# Nanobody binding to a DUF4160 domain-containing protein from Dyadobacter

Target sequence: MPKILEYFGIVFYFYSNDHLPIHVHVSYNEFETVFEIFFEEGKLKEVRLRDVPGIEALPAVQFKEARKVIEAYAEVIVNRWTDFFVLKKKVSIIKITKRL

Starting nanobody, numbered sequentially along the chain: DVQLVESGGGLVQPGGSLRLSCAASGFTSSADIMGWFRQAPGKEREFIGAILVGAGYKYYAVSEKGRFTISRDNSKNTLYLQMNSLRPEDTAVYYCAAFVLRYDGSGGLTFDYWGQGTLVTVSS

Structure prediction before any mutation:
């Protein structure tokens, strides 16, 4: 389960490739939310949320910041997903140090 | 059974263009991801690019070249590679690949299928 992005204590990681759309797990402390990333005609179309059963969702502040990161890095996320699951390449974490 | 058949390879002069095709058959549904690779003599196989079929998202490993474009005809289940401004170093066997994401209790295994390859020679 590789970590792919970090943004001011918010960690973005892949859990599994068991179905589409691409799922990014986003954690902050004990909280976690899954973001589903939908592309249409090669462009980011929609980002949807899904709760993790038994885990409390991200607080409002971290949720808003996580959405900004996902929208800004959507192509990076898809490329790293493909690298890891399809091309079987090792992926490293990107630490985002600038406020979005 | 699943088959990928590449075509469109051949001899082309430097600066020329060539379009490769990959006809896919035998899938119960379409592949989740299709892509192009190449292997030059004495070198390891190199990833060129892929398309996430449902999303239409294209990912290129050699994007700095800007010379290659992947496209797909969903109605024919055919993947294309448009190659422009070809150079002698593009000489290689070009392979089509297809990946199917399936969770079968083995931890999210990805299956891959490969074509036989089509030779592209770029020379005067």
């Amino acid at each position: 389960m590789p970590k792919i992005l970090e943004y001011f204590g918010i960690v973005f990681y892949f859990y599994s490739n068991d179905h589409l759309p691409i799922h990014v797990h986003v954690s902050y402390n004990e909280f976690e939310t899954v973001f589903e990333i939908f592309f249409e005609e090669g462009k980011l179309k929609e980002v949807r949320l899904r709760d993790v059963p038994g885990i409390e969702a991200l607080p409002a502040v971290q949720f808003k910041e996580a959405r900004k990161v996902i929208e800004a890095y959507a192509e990076v996320i898809v490329n790293r997903w493909t690298d890891f699951f399809v091309l079987k390449k090792k992926v490293s974490i990107i630490k985002i140090t600038k406020r979005l | 059974d699943v088959q990928l058949v590449e075509s469109g390879g051949g001899l082309v002069q430097p600066g020329g263009s060539l379009r490769l095709s990959c006809a896919a058959s035998g899938f119960t549904s379409s592949a989740d991801i299709m892509g192009w690779f190449r292997q030059a003599p004495g070198k390891e196989r190199e990833f060129i690019g892929a398309i996430l079929v449902g999303a239409g998202y294209k990912y290129y490993a050699v994007s700095e070249k800007g010379r290659f474009t992947i496209s797909r005809d969903n109605s024919k289940n055919t993947l294309y590679l448009q190659m422009n401004s070809l150079r002698p170093e593009d000489t290689a066997v070009y392979y089509c690949a297809a990946f199917v994401l399936r969770y079968d209790g083995s931890g999210g295994l990805t299956f891959d299928y490969w074509g036989q390859g089509t030779l592209v020679t770029v020379s005067s």

All structures and binding outcomes here are predictions, with no experimental measurements behind them.

## The CDR2 turn and CDR3

The first candidate changes binder Ala55 to Phe, and its engagement with the target likely fades sharply. In CDR2, Ala55 rests against target Phe39 and makes backbone hydrogen bonds with target Glu41 and Gly42. The Phe variant cannot be placed reliably, perhaps because a ring does not fit where the backbones run so close. The starting design remains the current lead.

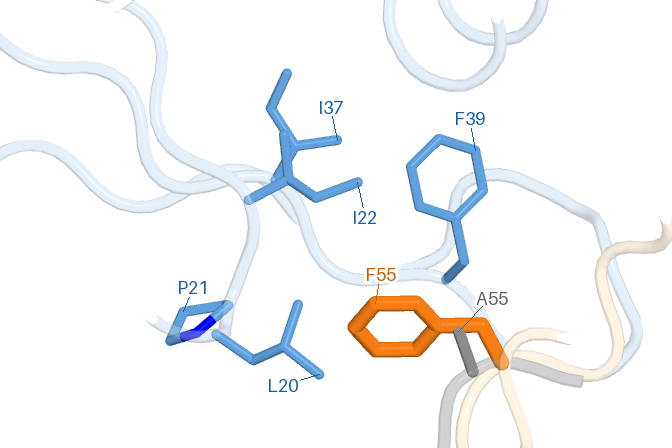
Ala55 to Phe, with the old side chain in gray, the new one in orange, and target residues including Leu20, Ile22 and Phe39 in blue. The close-ups each come from a single predicted structure, whose polar contacts are dashed; the text follows the consensus of the predictions, so the two can differ.

According to the prediction, Gly108 to Pro makes the binder worse at holding the target. Neither residue makes a lasting contact from this CDR3 position, so proline may act by restricting the loop's shape. Binder Leu109 reaches target Phe85 and Lys88, but binder Phe37 loses target Leu87 and binder Leu101 loses target Trp81. The mutation is dropped.

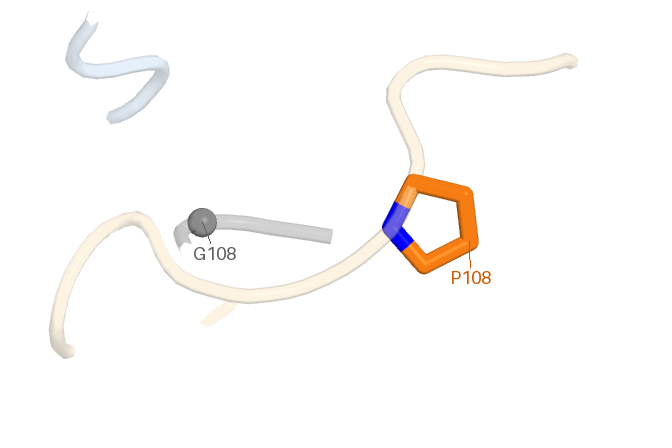
Gly108 to Pro, with the old binder laid onto the new pose and no target residue near enough to draw.

## Along the target helix

Tyr59 to His makes for an essentially unchanged binder in the prediction. This CDR2 tyrosine lies against target Asn79, Thr82 and Asp83 and hydrogen-bonds to Asp83. Histidine keeps that bond and adds one to Asn79, which suggests that either polar ring suits this polar stretch of helix. The current lead keeps Tyr59.

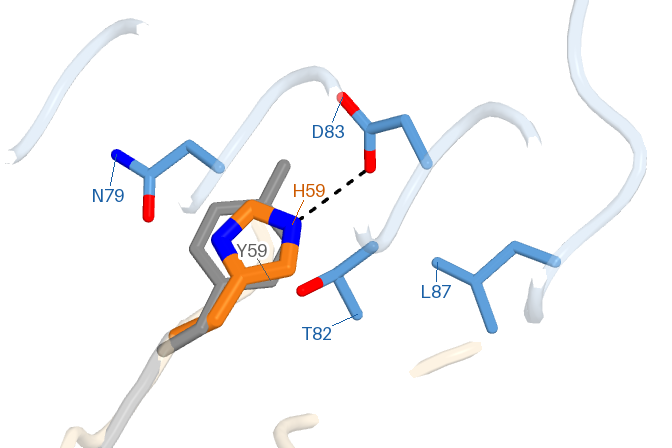
Tyr59 to His beside target Asn79, Thr82, Asp83 and Leu87.

The expected consequence of Leu101 to Ala is weakened binding. From CDR3, leucine makes hydrophobic contact with target Leu20 and Trp81, which alanine appears too short to reach. Other contacts shift, with binder Asp32 meeting target Leu20 and binder Phe111 replacing Phe99 against target Val86, apparently without making up the loss. Leu101 stays.

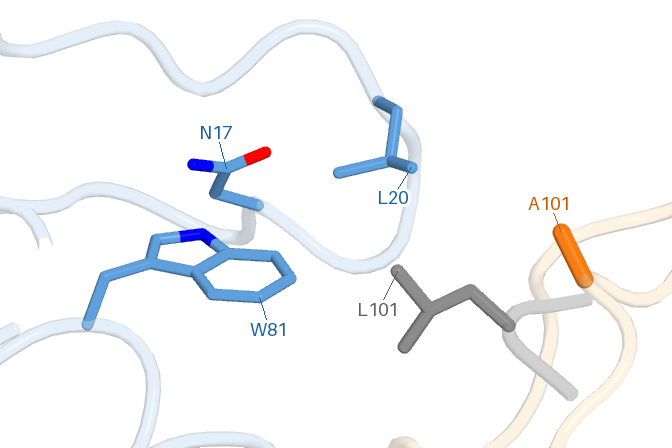
Leu101 to Ala near target Asn17, Leu20 and Trp81.

With Asp32 to Tyr, Tyr59 to Arg, Phe99 to Met and Tyr103 to Phe together, engagement likely falls steeply. In the current lead, Tyr59 bonds to target Asp83 and Phe99 covers target Val86, while Asp32 only grazes target Leu20 and Tyr103 has no stable partner. Losing the rings at 59 and 99 may matter, but no dependable complex emerges and no mutation can be singled out. None is kept.

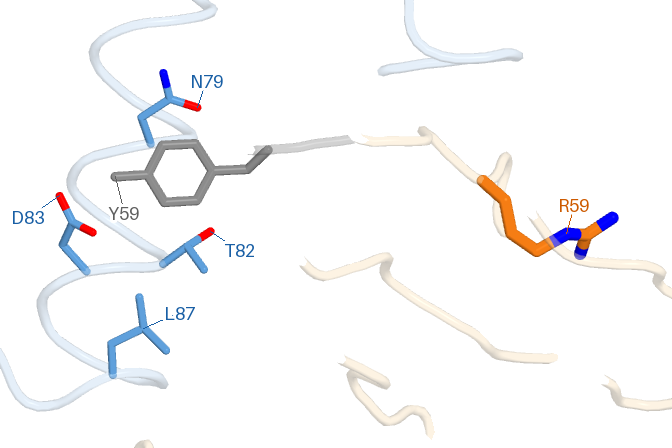
Tyr59 to Arg, laid onto the earlier design's pose, with target Asn79, Thr82, Asp83 and Leu87.

## CDR3 and CDR2 against the target's loops

Gly108 to Leu is predicted to make the binder better at holding the target. Where glycine has no regular partner, leucine reaches target Asp18, Trp81 and Phe85, and covering the aromatic rings plausibly supplies the gain. Binder Thr110 also gains a hydrogen bond to the backbone of target Phe85, while binder Ile33 leaves target Trp81. This candidate becomes the current lead.

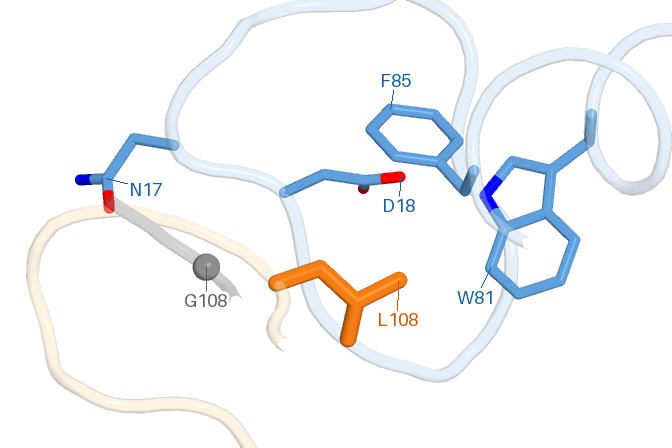
Gly108 to Leu with target Asn17, Asp18, Trp81 and Phe85.

Against the target, Gly56 to Ser makes for a much worse predicted binder. Gly56 in CDR2 shares a backbone hydrogen bond with target Gly42, and the serine variant finds no convincing placement. Glycine allows close approaches and backbone angles that other residues disfavor, which this turn may need. Gly56 is retained.

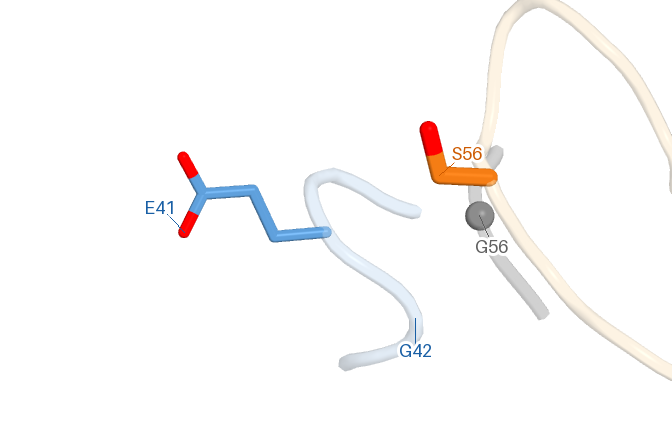
Gly56 to Ser opposite target Glu41 and Gly42.

The computed consequence of Ala55 to Ser, Leu101 to Ala, Tyr103 to Leu and Ser106 to Pro is greatly weakened binding. Beforehand, Ala55 touches target Phe39, Leu101 touches target Leu20 and Trp81, and Tyr103 touches target Asp18, while Ser106 has no consistent contact. The new arrangement is uncertain. Ala101 is unfavorable alone in the starting design and may contribute here. The current lead stands.

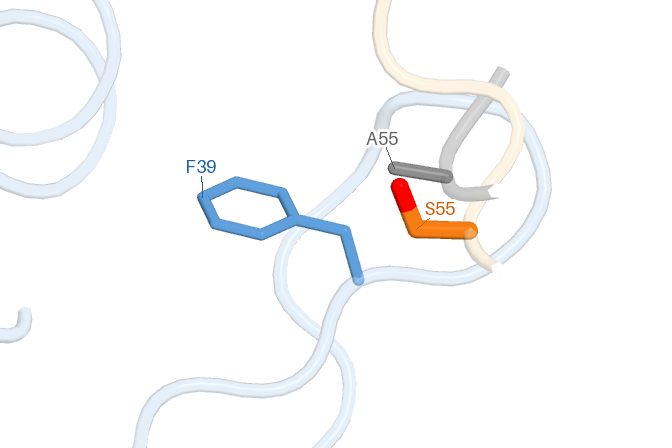
Ala55 to Ser next to target Phe39.

## The hydrophobic surface around target Trp81

The Thr110 to Trp variant's engagement with the target likely fades severely. The large CDR3 ring lies against target Trp81, Phe85 and Val86, but threonine's hydrogen bond to the Phe85 backbone is gone. Binder Leu108 also loses target Phe85, Gly56 loses its bond to target Gly42, and Tyr57 fits less closely against target Asn79. In these surroundings, the ring may unsettle the wider fit. The candidate is set aside.

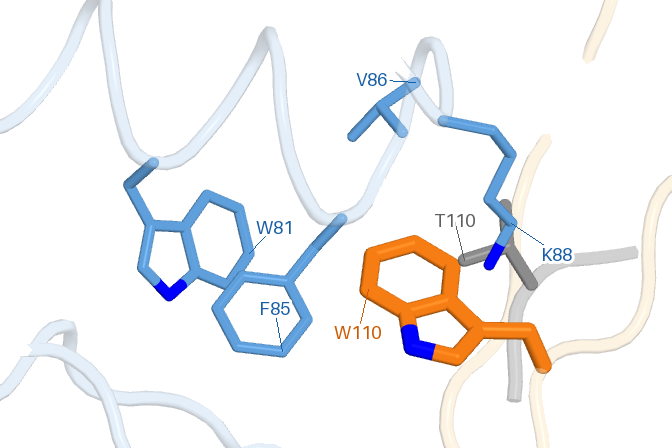
Thr110 to Trp among target Trp81, Phe85, Val86 and Lys88.

According to the prediction, combining Leu52 to Phe, Phe99 to Trp, Gly107 to Ser and Thr110 to Trp improves the binder's hold. Leu52 in CDR2 only brushes target Ile22, Val78 and Thr82, whereas Phe52 settles against the hydrophobic target residues Leu20, Ile22, Val78 and Trp81. Trp99 keeps the contact with target Val86. Ser107 has no steady partner, where glycine skims target Ser16 and Asp18.

Trp110 again gives up threonine's hydrogen bond, but now faces target Leu20 and Trp81 instead of Phe85 and Val86. That placement may explain why it is tolerated here, although no single mutation can take the credit. All four pass into the current lead.

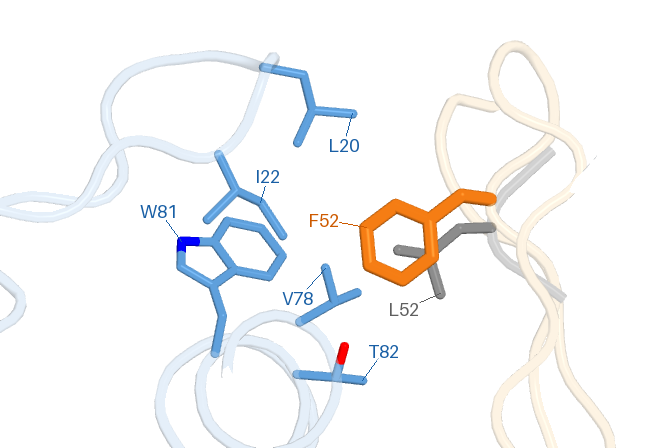
Leu52 to Phe with target Leu20, Ile22, Val78, Trp81 and Thr82.

## CDR2 and its neighbors around target Phe39

Ile33 to Trp, Ala55 to Tyr, Tyr57 to Asn and Tyr59 to His make for a far worse binder as modelled. In the current lead, Ile33 of CDR1 touches target Trp81, and Tyr57 spans target Phe39, Glu75, Val78 and Asn79, hydrogen-bonding to the last. The variant has no trustworthy bound structure. His59 is tolerated alone in the starting design, so added bulk at 33 or 55 and the lost ring at 57 are likelier causes. Nothing carries forward.

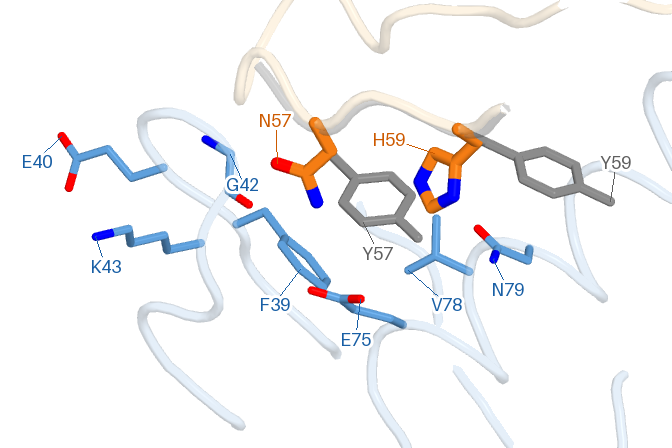
Tyr59 to His and Tyr57 to Asn, laid onto the earlier pose, near target Phe39, Glu75, Val78 and Asn79.

The predicted consequence of Ala55 to Lys is much weaker binding. Alanine's fit against target Phe39 and the Glu41 and Gly42 backbone gives way to an unresolved placement. Nearby target Glu40 and Glu41 might seem to invite a positive charge, but the Lys and Phe results both suggest that space is the constraint. Ala55 stays.

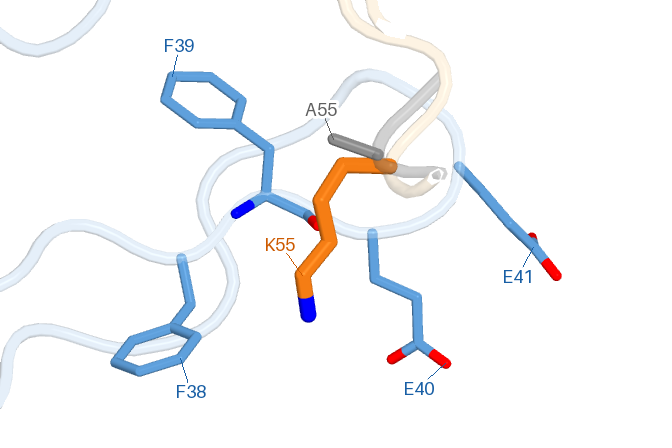
Ala55 to Lys, laid onto the earlier pose, beside target Phe38, Phe39, Glu40 and Glu41.

For the candidate with Ile33 to Val, Gly56 to Arg, Tyr57 to Thr and Leu101 to Phe, engagement likely drops a long way. The original residues meet target Trp81, Gly42 (lightly), Phe39 with the helix, and Asp18 with His19, respectively. Their replacements' contacts cannot be read with confidence. Losing the glycine and the tyrosine ring could disrupt CDR2, though the effects are not separable. The current lead is unchanged.

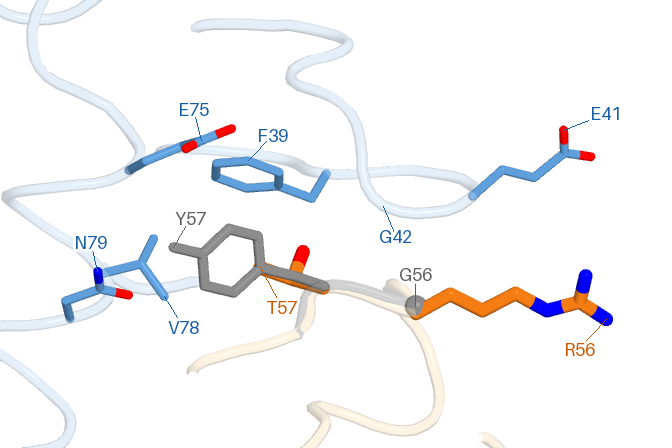
Tyr57 to Thr and Gly56 to Arg, laid onto the earlier pose, near target Phe39, Gly42, Glu75 and Asn79.

Ile33 to Lys, Gly56 to Gln, Tyr57 to Arg and Leu101 to Val are expected to leave the binder far worse at holding the target. The same contacts are at stake, and again no reliable complex forms. Charged side chains may suit target Trp81 and Phe39 poorly, but the serine result suggests that replacing Gly56 could be enough. These mutations are discarded.

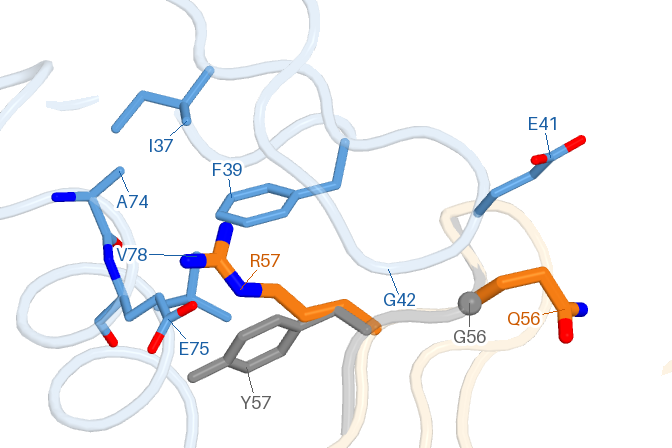
Tyr57 to Arg and Gly56 to Gln, laid onto the earlier pose, near target Phe39, Gly42, Glu75 and Val78.

Asp32 to Glu, Phe52 to Asn, Tyr57 to Phe and Leu108 to Asn make for a much poorer predicted binder. Asp32 and Leu108 only graze target Leu20 and Asp18, respectively, in the current lead. Asn52 puts a polar amide where a ring meets the hydrophobic patch, and Phe57 lacks the hydroxyl for bonding to target Asn79. Either could hurt, but the binding geometry is too uncertain to tell. The candidate is not kept.

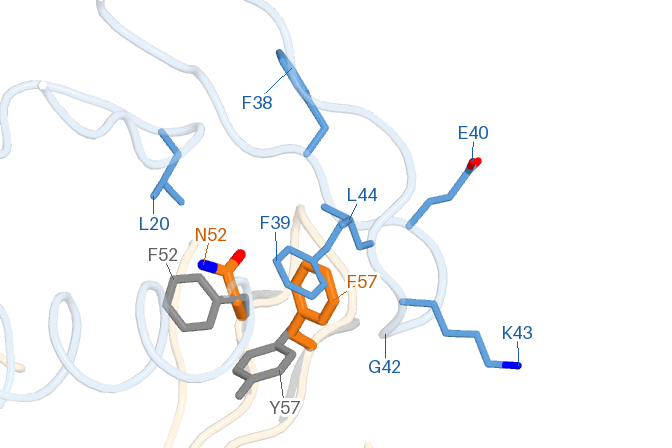
Tyr57 to Phe and Phe52 to Asn, laid onto the earlier pose, with target residues including Leu20, Phe39 and Gly42.

## CDR3 beside target Asp18

The computed consequence of Leu108 to Gly is strengthened binding. In the current lead, leucine hardly reaches target Asp18 and no longer covers target Trp81, which binder Phe52 and Trp110 contact. Glycine forms a backbone-to-backbone hydrogen bond with Asp18. Binder Tyr103 gains target His19 and a bond to the backbone of target Leu20, while binder Leu101 takes over from Phe52 against Leu20. Leucine at 108 thus seems useful only while it has an aromatic surface to cover. The mutation is kept.

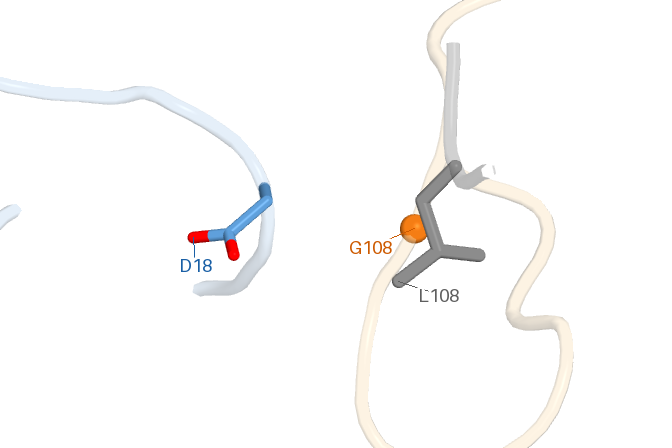
Leu108 to Gly beside target Asp18.

## The whole interface

This candidate is the best overall and is predicted to bind far better than the start. It differs from the start by Leu52 to Phe, Phe99 to Trp, Gly107 to Ser and Thr110 to Trp, and its interface is modelled with confidence.

Final sequence: DVQLVESGGGLVQPGGSLRLSCAASGFTSSADIMGWFRQAPGKEREFIGAIFVGAGYKYYAVSEKGRFTISRDNSKNTLYLQMNSLRPEDTAVYYCAAWVLRYDGSSGLWFDYWGQGTLVTVSS

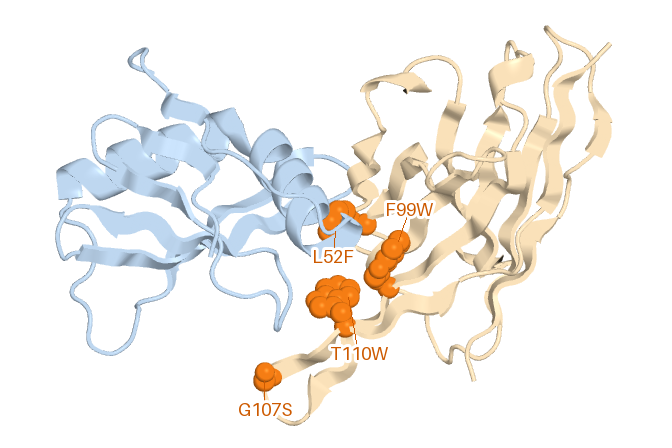
The final complex, with the target in pale blue, the binder in pale orange, and side chains that differ from the start as orange spheres.

The predictions favor a compact CDR2 turn, with Ala55 and Gly56 close to the backbone of target Glu41 and Gly42. Along the target helix they favor rings that can hydrogen-bond: Tyr57 at target Asn79, though it is never varied alone, and Tyr or His at 59 by target Asp83.

They also favor hydrophobic cover for target Leu20, Ile22, Val78 and Trp81, supplied by binder Ile33, Phe52, Leu101 and Trp110. Binder Trp99 covers target Val86, and framework Phe37 and Phe47 cover target Leu87. Target residues Asn17 to Leu20 offer hydrogen bonds, met by binder Tyr103, Ser107, Gly108 and Trp110.

The predictions argue against large side chains at 55, replacing Gly56, trimming Leu101 to alanine and placing proline at 108. Other choices depend on their neighbors: Trp110 is favored only alongside its accompanying mutations, and with that set in place, glycine suits position 108 better than leucine.